Designing a minibinder against a plant BACK domain protein

The binder covered a helical, largely hydrophobic surface of a BPM/SPOP BACK domain-containing protein from the BOP clade of grasses. Leucine, isoleucine, valine and alanine made up much of this surface, with glutamates along one edge.

Target sequence: MVATNLALAEQHRCHQLKEACFKFLIDSPSNIESMVESDGYEHLKTSCPSVLNELAARLLPHETKAAKQITMALSVPP

Starting binder, 78 residues: MSKLLEILAKHLGKETAEKLIEEAEKSAKGRRALKIFDKYAEESEEDFGKSTVAAFAFAIFMATGNKRILREVLRKIR

Structure prediction before any mutation:
């Protein structure tokens, strides 16, 4: 559902859909839990892994420095 | 005690906070994340709220694959 929409948004470069998906996920921890446990998550992980790095960064209040450091340090695949 | 552990315990309880840190120490990527988030906690404690706790837990999940600890954390900060 959201994992599938996020993969489609990334693959089709649909910026507005991608931002809506991120907002949905960030608004509630339950949404993140549901995404990770969904059927679509494995597809998202294999086809668009950099999106997961972006999600981690967006959960941080200071998106500029801390997000970049965490993305680089975790070496979460782009 | 480390500042990161203190803040995590405030949001998650001591037991869950310790589990998350223990999980982070199992891998090089997790230990790197631990170091960066610990520095962030010391520099910007007032910005280290629920979304930052979620970011840390998600980063550890991506480093280790452990969905169980991620689920536990997300449910506690709901």
């Amino acid at each position: 559902m959201v994992a599938t929409n996020l993969a489609l948004a990334e693959q089709h470069r649909c910026h507005q859909l991608k931002e809506a998906c991120f907002k949905f996920l960030i608004d509630s921890p339950s949404n993140i839990e549901s995404m990770v446990e969904s059927d679509g998550y494995e597809h998202l992980k294999t086809s668009c892994p950099s999106v997961l790095n972006e999600l981690a960064a967006r959960l941080l209040p200071h998106e500029t420095k801390a997000a970049k450091q965490i993305t680089m340090a975790l070496s979460v695949p782009p | 005690m480390s500042k990161l552990l203190e803040i995590l315990a405030k949001h998650l309880g001591k037991e869950t906070a310790e589990k998350l840190i223990e999980e982070a120490e199992k891998s090089a990527k997790g230990r790197r994340a631990l170091k960066i988030f610990d520095k962030y906690a010391e520099e910007s404690e007032e910005d280290f709220g629920k979304s930052t706790v979620a970011a840390f837990a998600f980063a550890i999940f991506m480093a280790t694959g452990n969905k169980r600890i991620l689920r536990e954390v997300l449910r506690k900060i709901r």

The binder's third helix lay across target P61 to A73, its fourth against target L52 to L60, and its fifth along target P29 to E37. Structures and binding effects alike were computed, not measured. Each step made one or more replacements in the reference, meaning the best design up to that point.

Step 1. R32D with S51Y was predicted to diminish binding, and the starting design remained the reference. Binder R32 had only grazed target A73, while binder S51 had hydrogen-bonded to the backbone of target L59. The variant could not be placed reliably on the target, so its contacts offered no explanation.

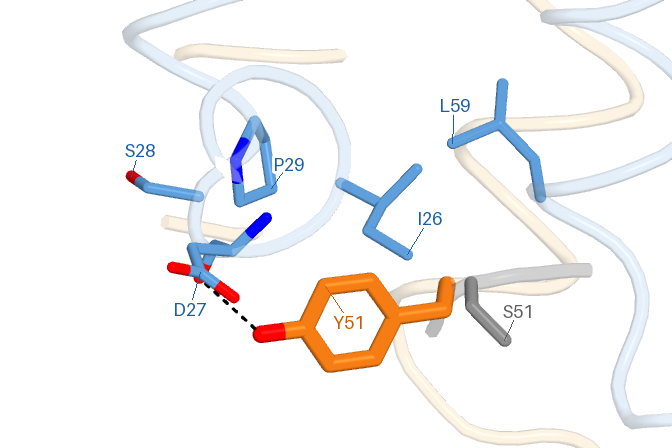
S51Y near target I26, D27 and L59, with the old side chain gray, the new one orange and target residues blue. Here and below, any dashes link polar atoms that lie close in one sampled model; the discussion ignores those that don't recur across predictions.

Step 2. R78Q came out ahead in the prediction and became the reference. At the binder's C-terminus, arginine had brushed target P29 and S30, whereas glutamine rested against both. A shorter, neutral side chain may have settled more easily on this uncharged spot.

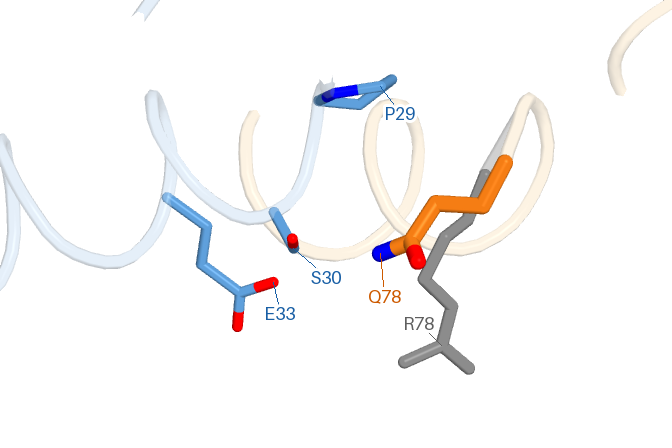
R78Q beside target P29, S30 and E33.

Step 3. With K39E and F61Y, the binder was predicted to bind more tightly, and both were kept. In its fourth helix, F61 had lain against target V36 and Y41; tyrosine stayed on Y41 and added a hydrogen bond to it. Binder position 39 went from no lasting contact to a light touch on target Q69. The new hydroxyl was a plausible cause, though it was not tested alone.

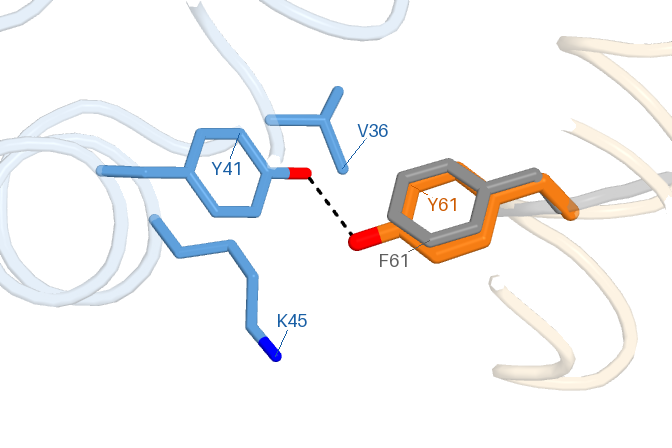
F61Y with target V36, Y41 and K45.

Step 4. I36M came out behind in the prediction and was dropped. In the binder's third helix, isoleucine had covered target A66, Q69 and I70; methionine left A66 and reached A73. Binder K29 also lost its hydrogen bond to the backbone of target L74. The longer, flexible side chain may have disturbed the fit of its neighbours.

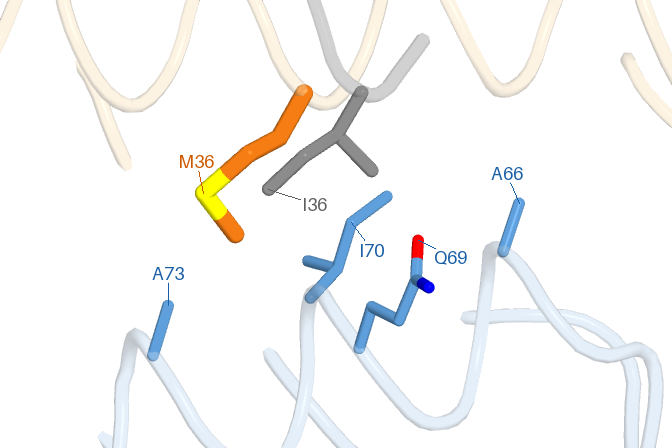
I36M among target A66, Q69, I70 and A73.

Step 5. A33I and S51R together were predicted to boost binding, giving a new reference. Binder A33 had scarcely reached target I70, but isoleucine met both I70 and target L74. Binder R51 gave up the serine's backbone hydrogen bond and lay along target I26 and L59. Either could have helped by burying nonpolar surface, since arginine has a long hydrocarbon stem.

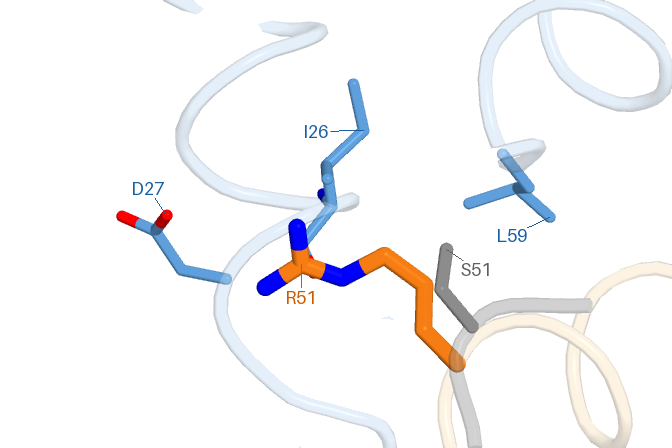
S51R next to target I26, D27 and L59.

Step 6. The variant carrying I36M and V53I was predicted to bind more weakly and was set aside. Binder position 53 had no lasting hold on the target with either residue. Binder M36 traded target A66 and Q69 for A73, and binder I33 came away from target I70 and L74, again suggesting disturbed packing along the third helix.

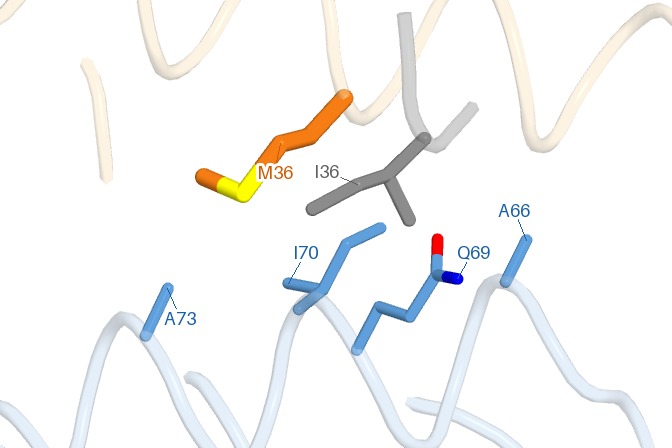
I36M facing target A66, Q69, I70 and A73.

Step 7. K29E with I36M fell far behind in the prediction, leaving the reference unchanged. Methionine shifted as in step 6. Binder K29 had hydrogen-bonded to the backbone of target L74, whereas glutamate only skimmed target P78. Lysine can donate to the free carbonyls at a helix end and glutamate cannot, which may have deepened the loss.

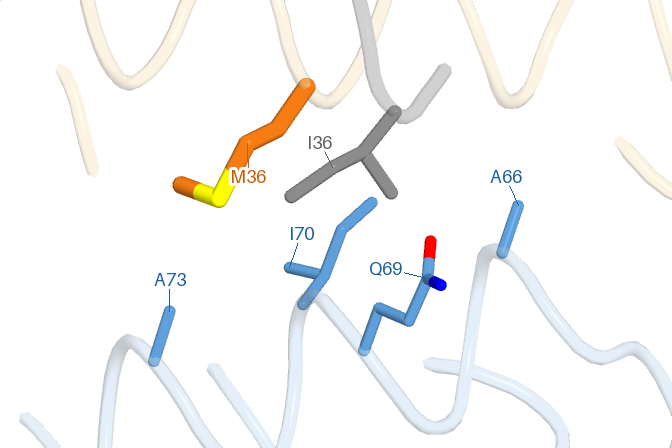
I36M alongside target A66, Q69, I70 and A73.

Step 8. E15K, I36M and F58L were together predicted to diminish binding, and none was kept. Binder position 15 stayed clear of the target, and methionine behaved as before. In the fourth helix, binder F58 had spanned target I32, L52, L55, A56 and L59, while leucine reached only L55 and A56. It probably underfilled this hollow, although I36M could also account for the result.

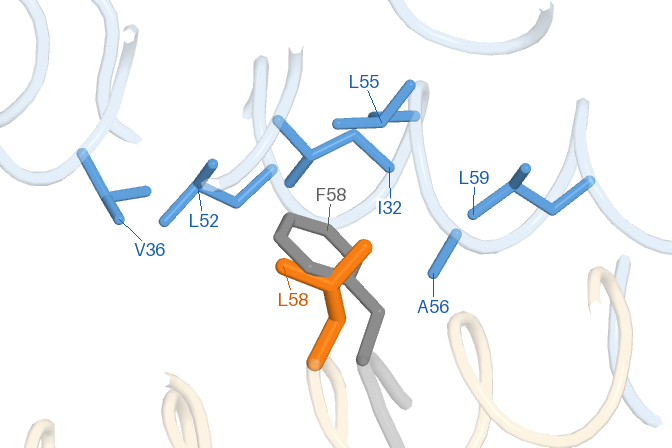
F58L amid target I32, L52, L55, A56 and L59.

Step 9. Combining I36H with R75H was predicted to diminish binding sharply, so both were discarded. Binder H36 retained target Q69 and I70 but lost A66, and brought a polar ring against a mostly nonpolar patch. In the fifth helix, binder R75 had formed a salt bridge with target E33, which the shorter, mostly uncharged histidine hardly reached. Either change could have been costly.

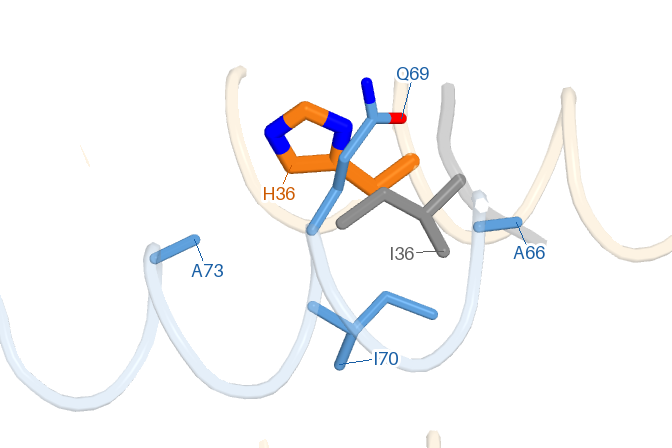
I36H against target A66, Q69, I70 and A73.

Step 10. With M62Y and K67L, the design was predicted to bind much more weakly, and the reference stood. Binder Y62 kept methionine's contacts with target L52 and L74, adding target N53 and a hydrogen bond to the backbone of target P49. Binder L67 still touched target V36 but could not make lysine's hydrogen bond to its backbone. That loss, or strain from the bulky tyrosine, may have outweighed the additions.

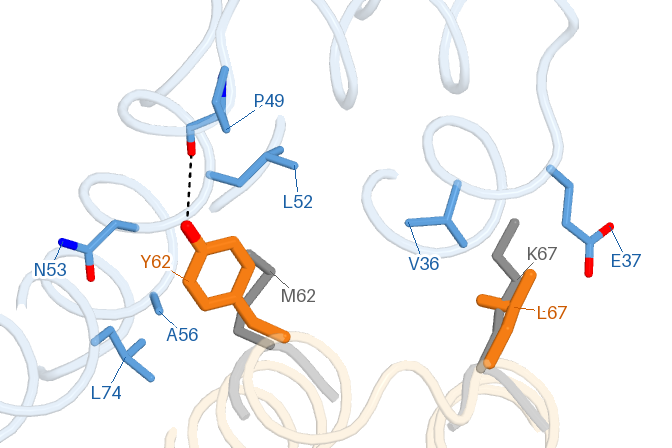
M62Y and K67L with target V36, P49, L52, N53 and L74.

Step 11. T52P, A59L and M62E came out ahead in the prediction, and all were carried forward. All lay in the binder's fourth helix. L59 pressed against target A56, I70 and L74, which alanine had only approached, and so probably filled a hydrophobic gap. Binder P52 sat on target L60 more fully than threonine had, while binder E62 kept target L52 but let go of L74. Their separate contributions were unresolved.

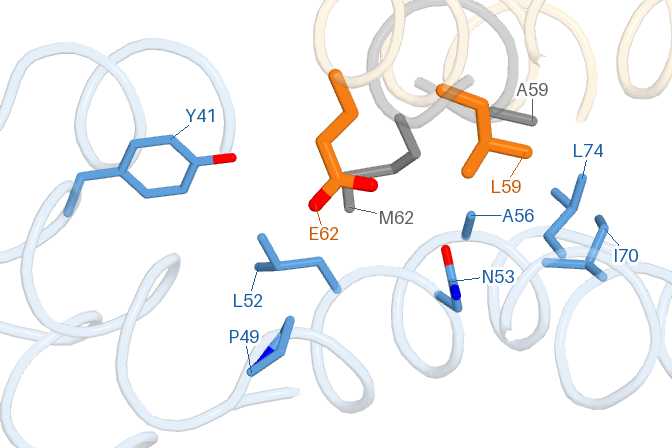
M62E and A59L near target L52, A56, I70 and L74.

Step 12. I7L paired with I36M was predicted to diminish binding and was not retained. Binder position 7, in the first helix, made no lasting target contact. Binder position 36 moved from target A66, Q69 and L74 to I70 and A73, and a salt bridge between binder E39 and target K65 disappeared. Methionine apparently still fitted these surroundings less well.

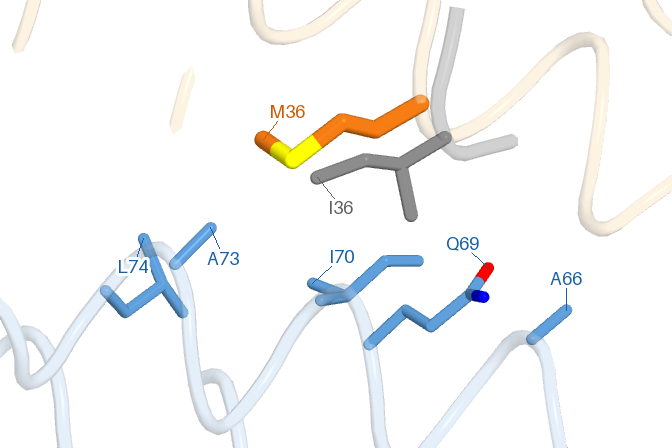
I36M with target A66, Q69, I70, A73 and L74.

Step 13. A54S with L59A came out behind in the prediction, so the reference held. Binder S54 made closer contact with target L59 than alanine had. Returning binder position 59 to alanine gave up target A56 and I70, leaving only target L74. This supported the gap-filling reading of step 11, though the serine might have shared in the loss.

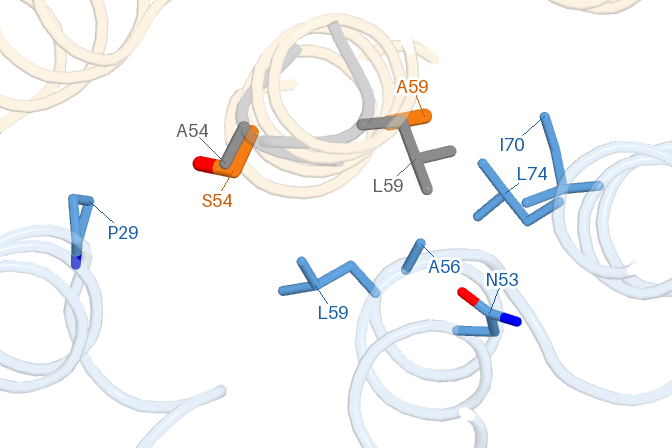
L59A and A54S near target A56, L59, I70 and L74.

Step 14. I36M with Y40L was predicted to boost binding, and this variant became the reference. Binder M36 again lay on target I70 and A73. One helical turn away, binder Y40 had rested on target A66, whereas leucine nestled among P61, A66 and I70. Binder E43 gained hydrogen bonds to the backbone of target K65 and A66. The smaller leucine may have let the helix seat closer, either accommodating methionine or outweighing its cost; Y40L was never tried alone.

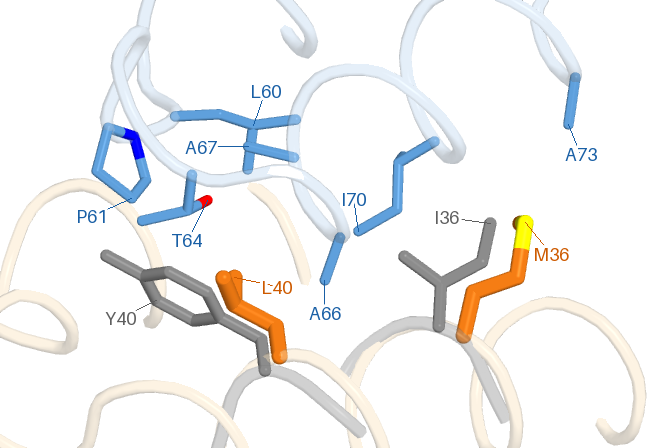
Y40L and I36M among target P61, A66, I70 and A73.

Step 15. M36Y and F58K left the design far behind in the prediction, and neither was adopted. Binder M36 had touched target I70 and A73, and binder F58 target V36 and L52. No dependable bound arrangement emerged for the variant. Burying a lysine's charge in a hydrophobic hollow was a likely penalty, but the tyrosine could not be excluded.

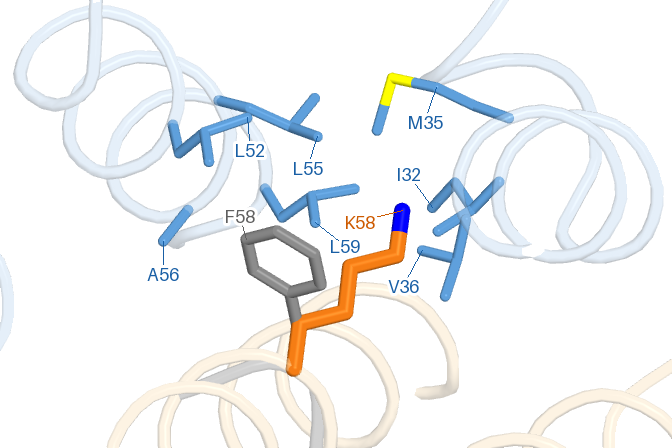
F58K laid onto the earlier design's pose, near target I32, V36, L52 and L55.

Step 16. P52V alone was predicted to diminish binding greatly, so proline stayed. Binder P52 had lain on target P61; valine touched both L60 and P61, yet binder L40 and D47 lost their contacts with P61. Proline's rigid ring may have shaped this early part of the fourth helix and positioned its neighbours in a way that valine could not.

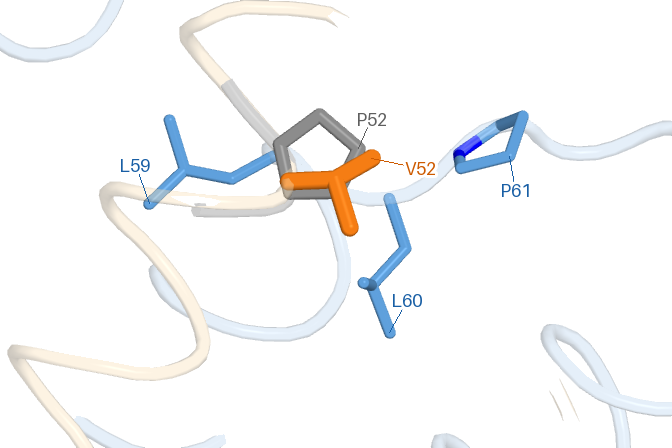
P52V beside target L59, L60 and P61.

Step 17. The design with F58Y and I77D was predicted to bind far more weakly and was rejected. Binder Y58 kept target V36, left L52 and hydrogen-bonded to Y41, while binder E62 lost its own bond to Y41 and binder K67 its bond to the V36 backbone. Binder D77 abandoned the contact that isoleucine had made with target P29. Adding polarity at either nonpolar site may have been responsible.

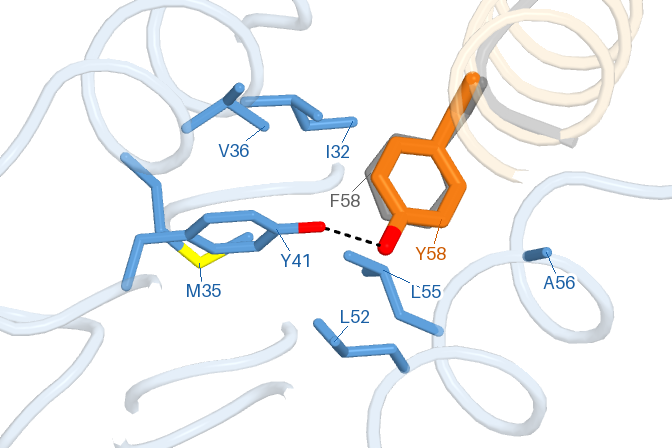
F58Y with target V36, Y41 and L52.

Step 18. Y61A together with K67L came out well behind in the prediction, and both were dropped. Alanine lost the hold that binder Y61 had on target V36 and Y41. Binder L67 shifted to Y41, without lysine's hydrogen bond to the V36 backbone. That bond had also vanished in steps 10 and 17, suggesting that it mattered, though its loss was never isolated.

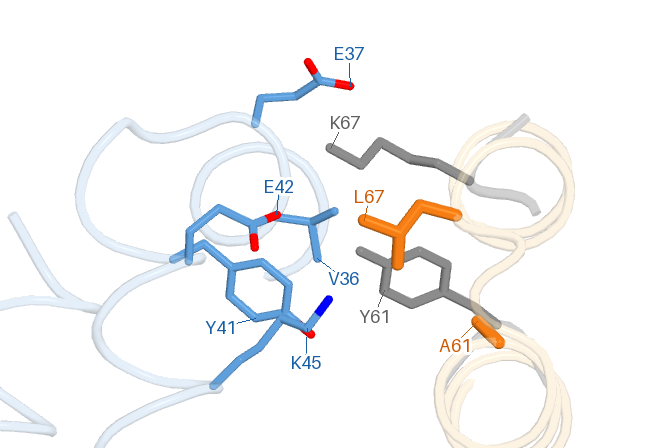
K67L and Y61A near target V36, E37 and Y41.

Step 19. L40W was predicted to diminish binding substantially, and leucine was kept. Tryptophan retained target P61, A66 and I70 and added L60 and A67, but binder E43 lost its hydrogen bonds to the backbone of target K65 and A66. The large ring probably propped the helix away, consistent with those bonds having appeared when tyrosine gave way to leucine.

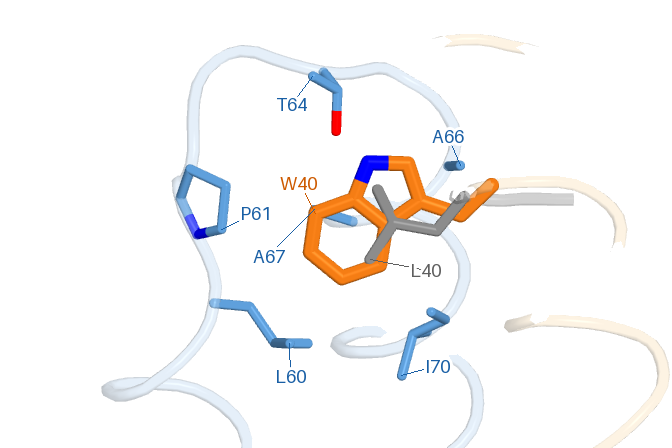
L40W among target L60, P61, A66, A67 and I70.

The best design was that of step 14, which had a confidently modelled interface and was predicted to bind far more tightly than the start. It carried A33I, I36M, K39E, Y40L, S51R, T52P, A59L, F61Y, M62E and R78Q.

Final sequence: MSKLLEILAKHLGKETAEKLIEEAEKSAKGRRILKMFDELAEESEEDFGKRPVAAFAFLIYEATGNKRILREVLRKIQ

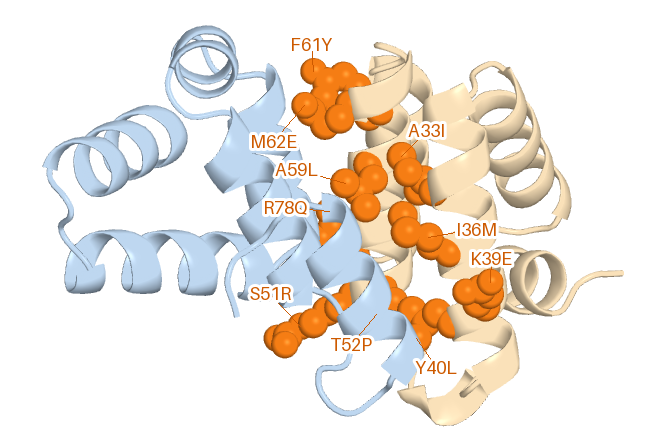
The final complex, with the target pale blue, the binder pale orange and side chains that differ from the start as orange spheres.

The predictions favored a hydrophobic centre with side chains of well-matched size. On the binder, this meant F58 against target V36 and L52, L59 against target A56 and L74, and L40 among target P61, A66 and I70, with rigid P52 beside target P61. Binder M36 was favored only in the company of L40. Binder F37, L70, L74 and I77 supplied further nonpolar contacts, though the first three were never varied.

Around that centre, the favored designs had polar partners. Binder K67 and E43 bonded to the target's backbone, binder Y61 and E62 met target Y41, and binder R51, R71 and R75 paired with target D27, E37 and E33, respectively. Neutral glutamine suited the binder's C-terminus.

On the binder, the predictions argued most directly against tryptophan at 40 and valine at 52. Less certainly, because these came with other replacements, they disfavored polar or smaller residues at 58, alanine at 59 or 61, acidic residues at 29 or 77, histidine or tyrosine at 36, and giving up K67 or R75.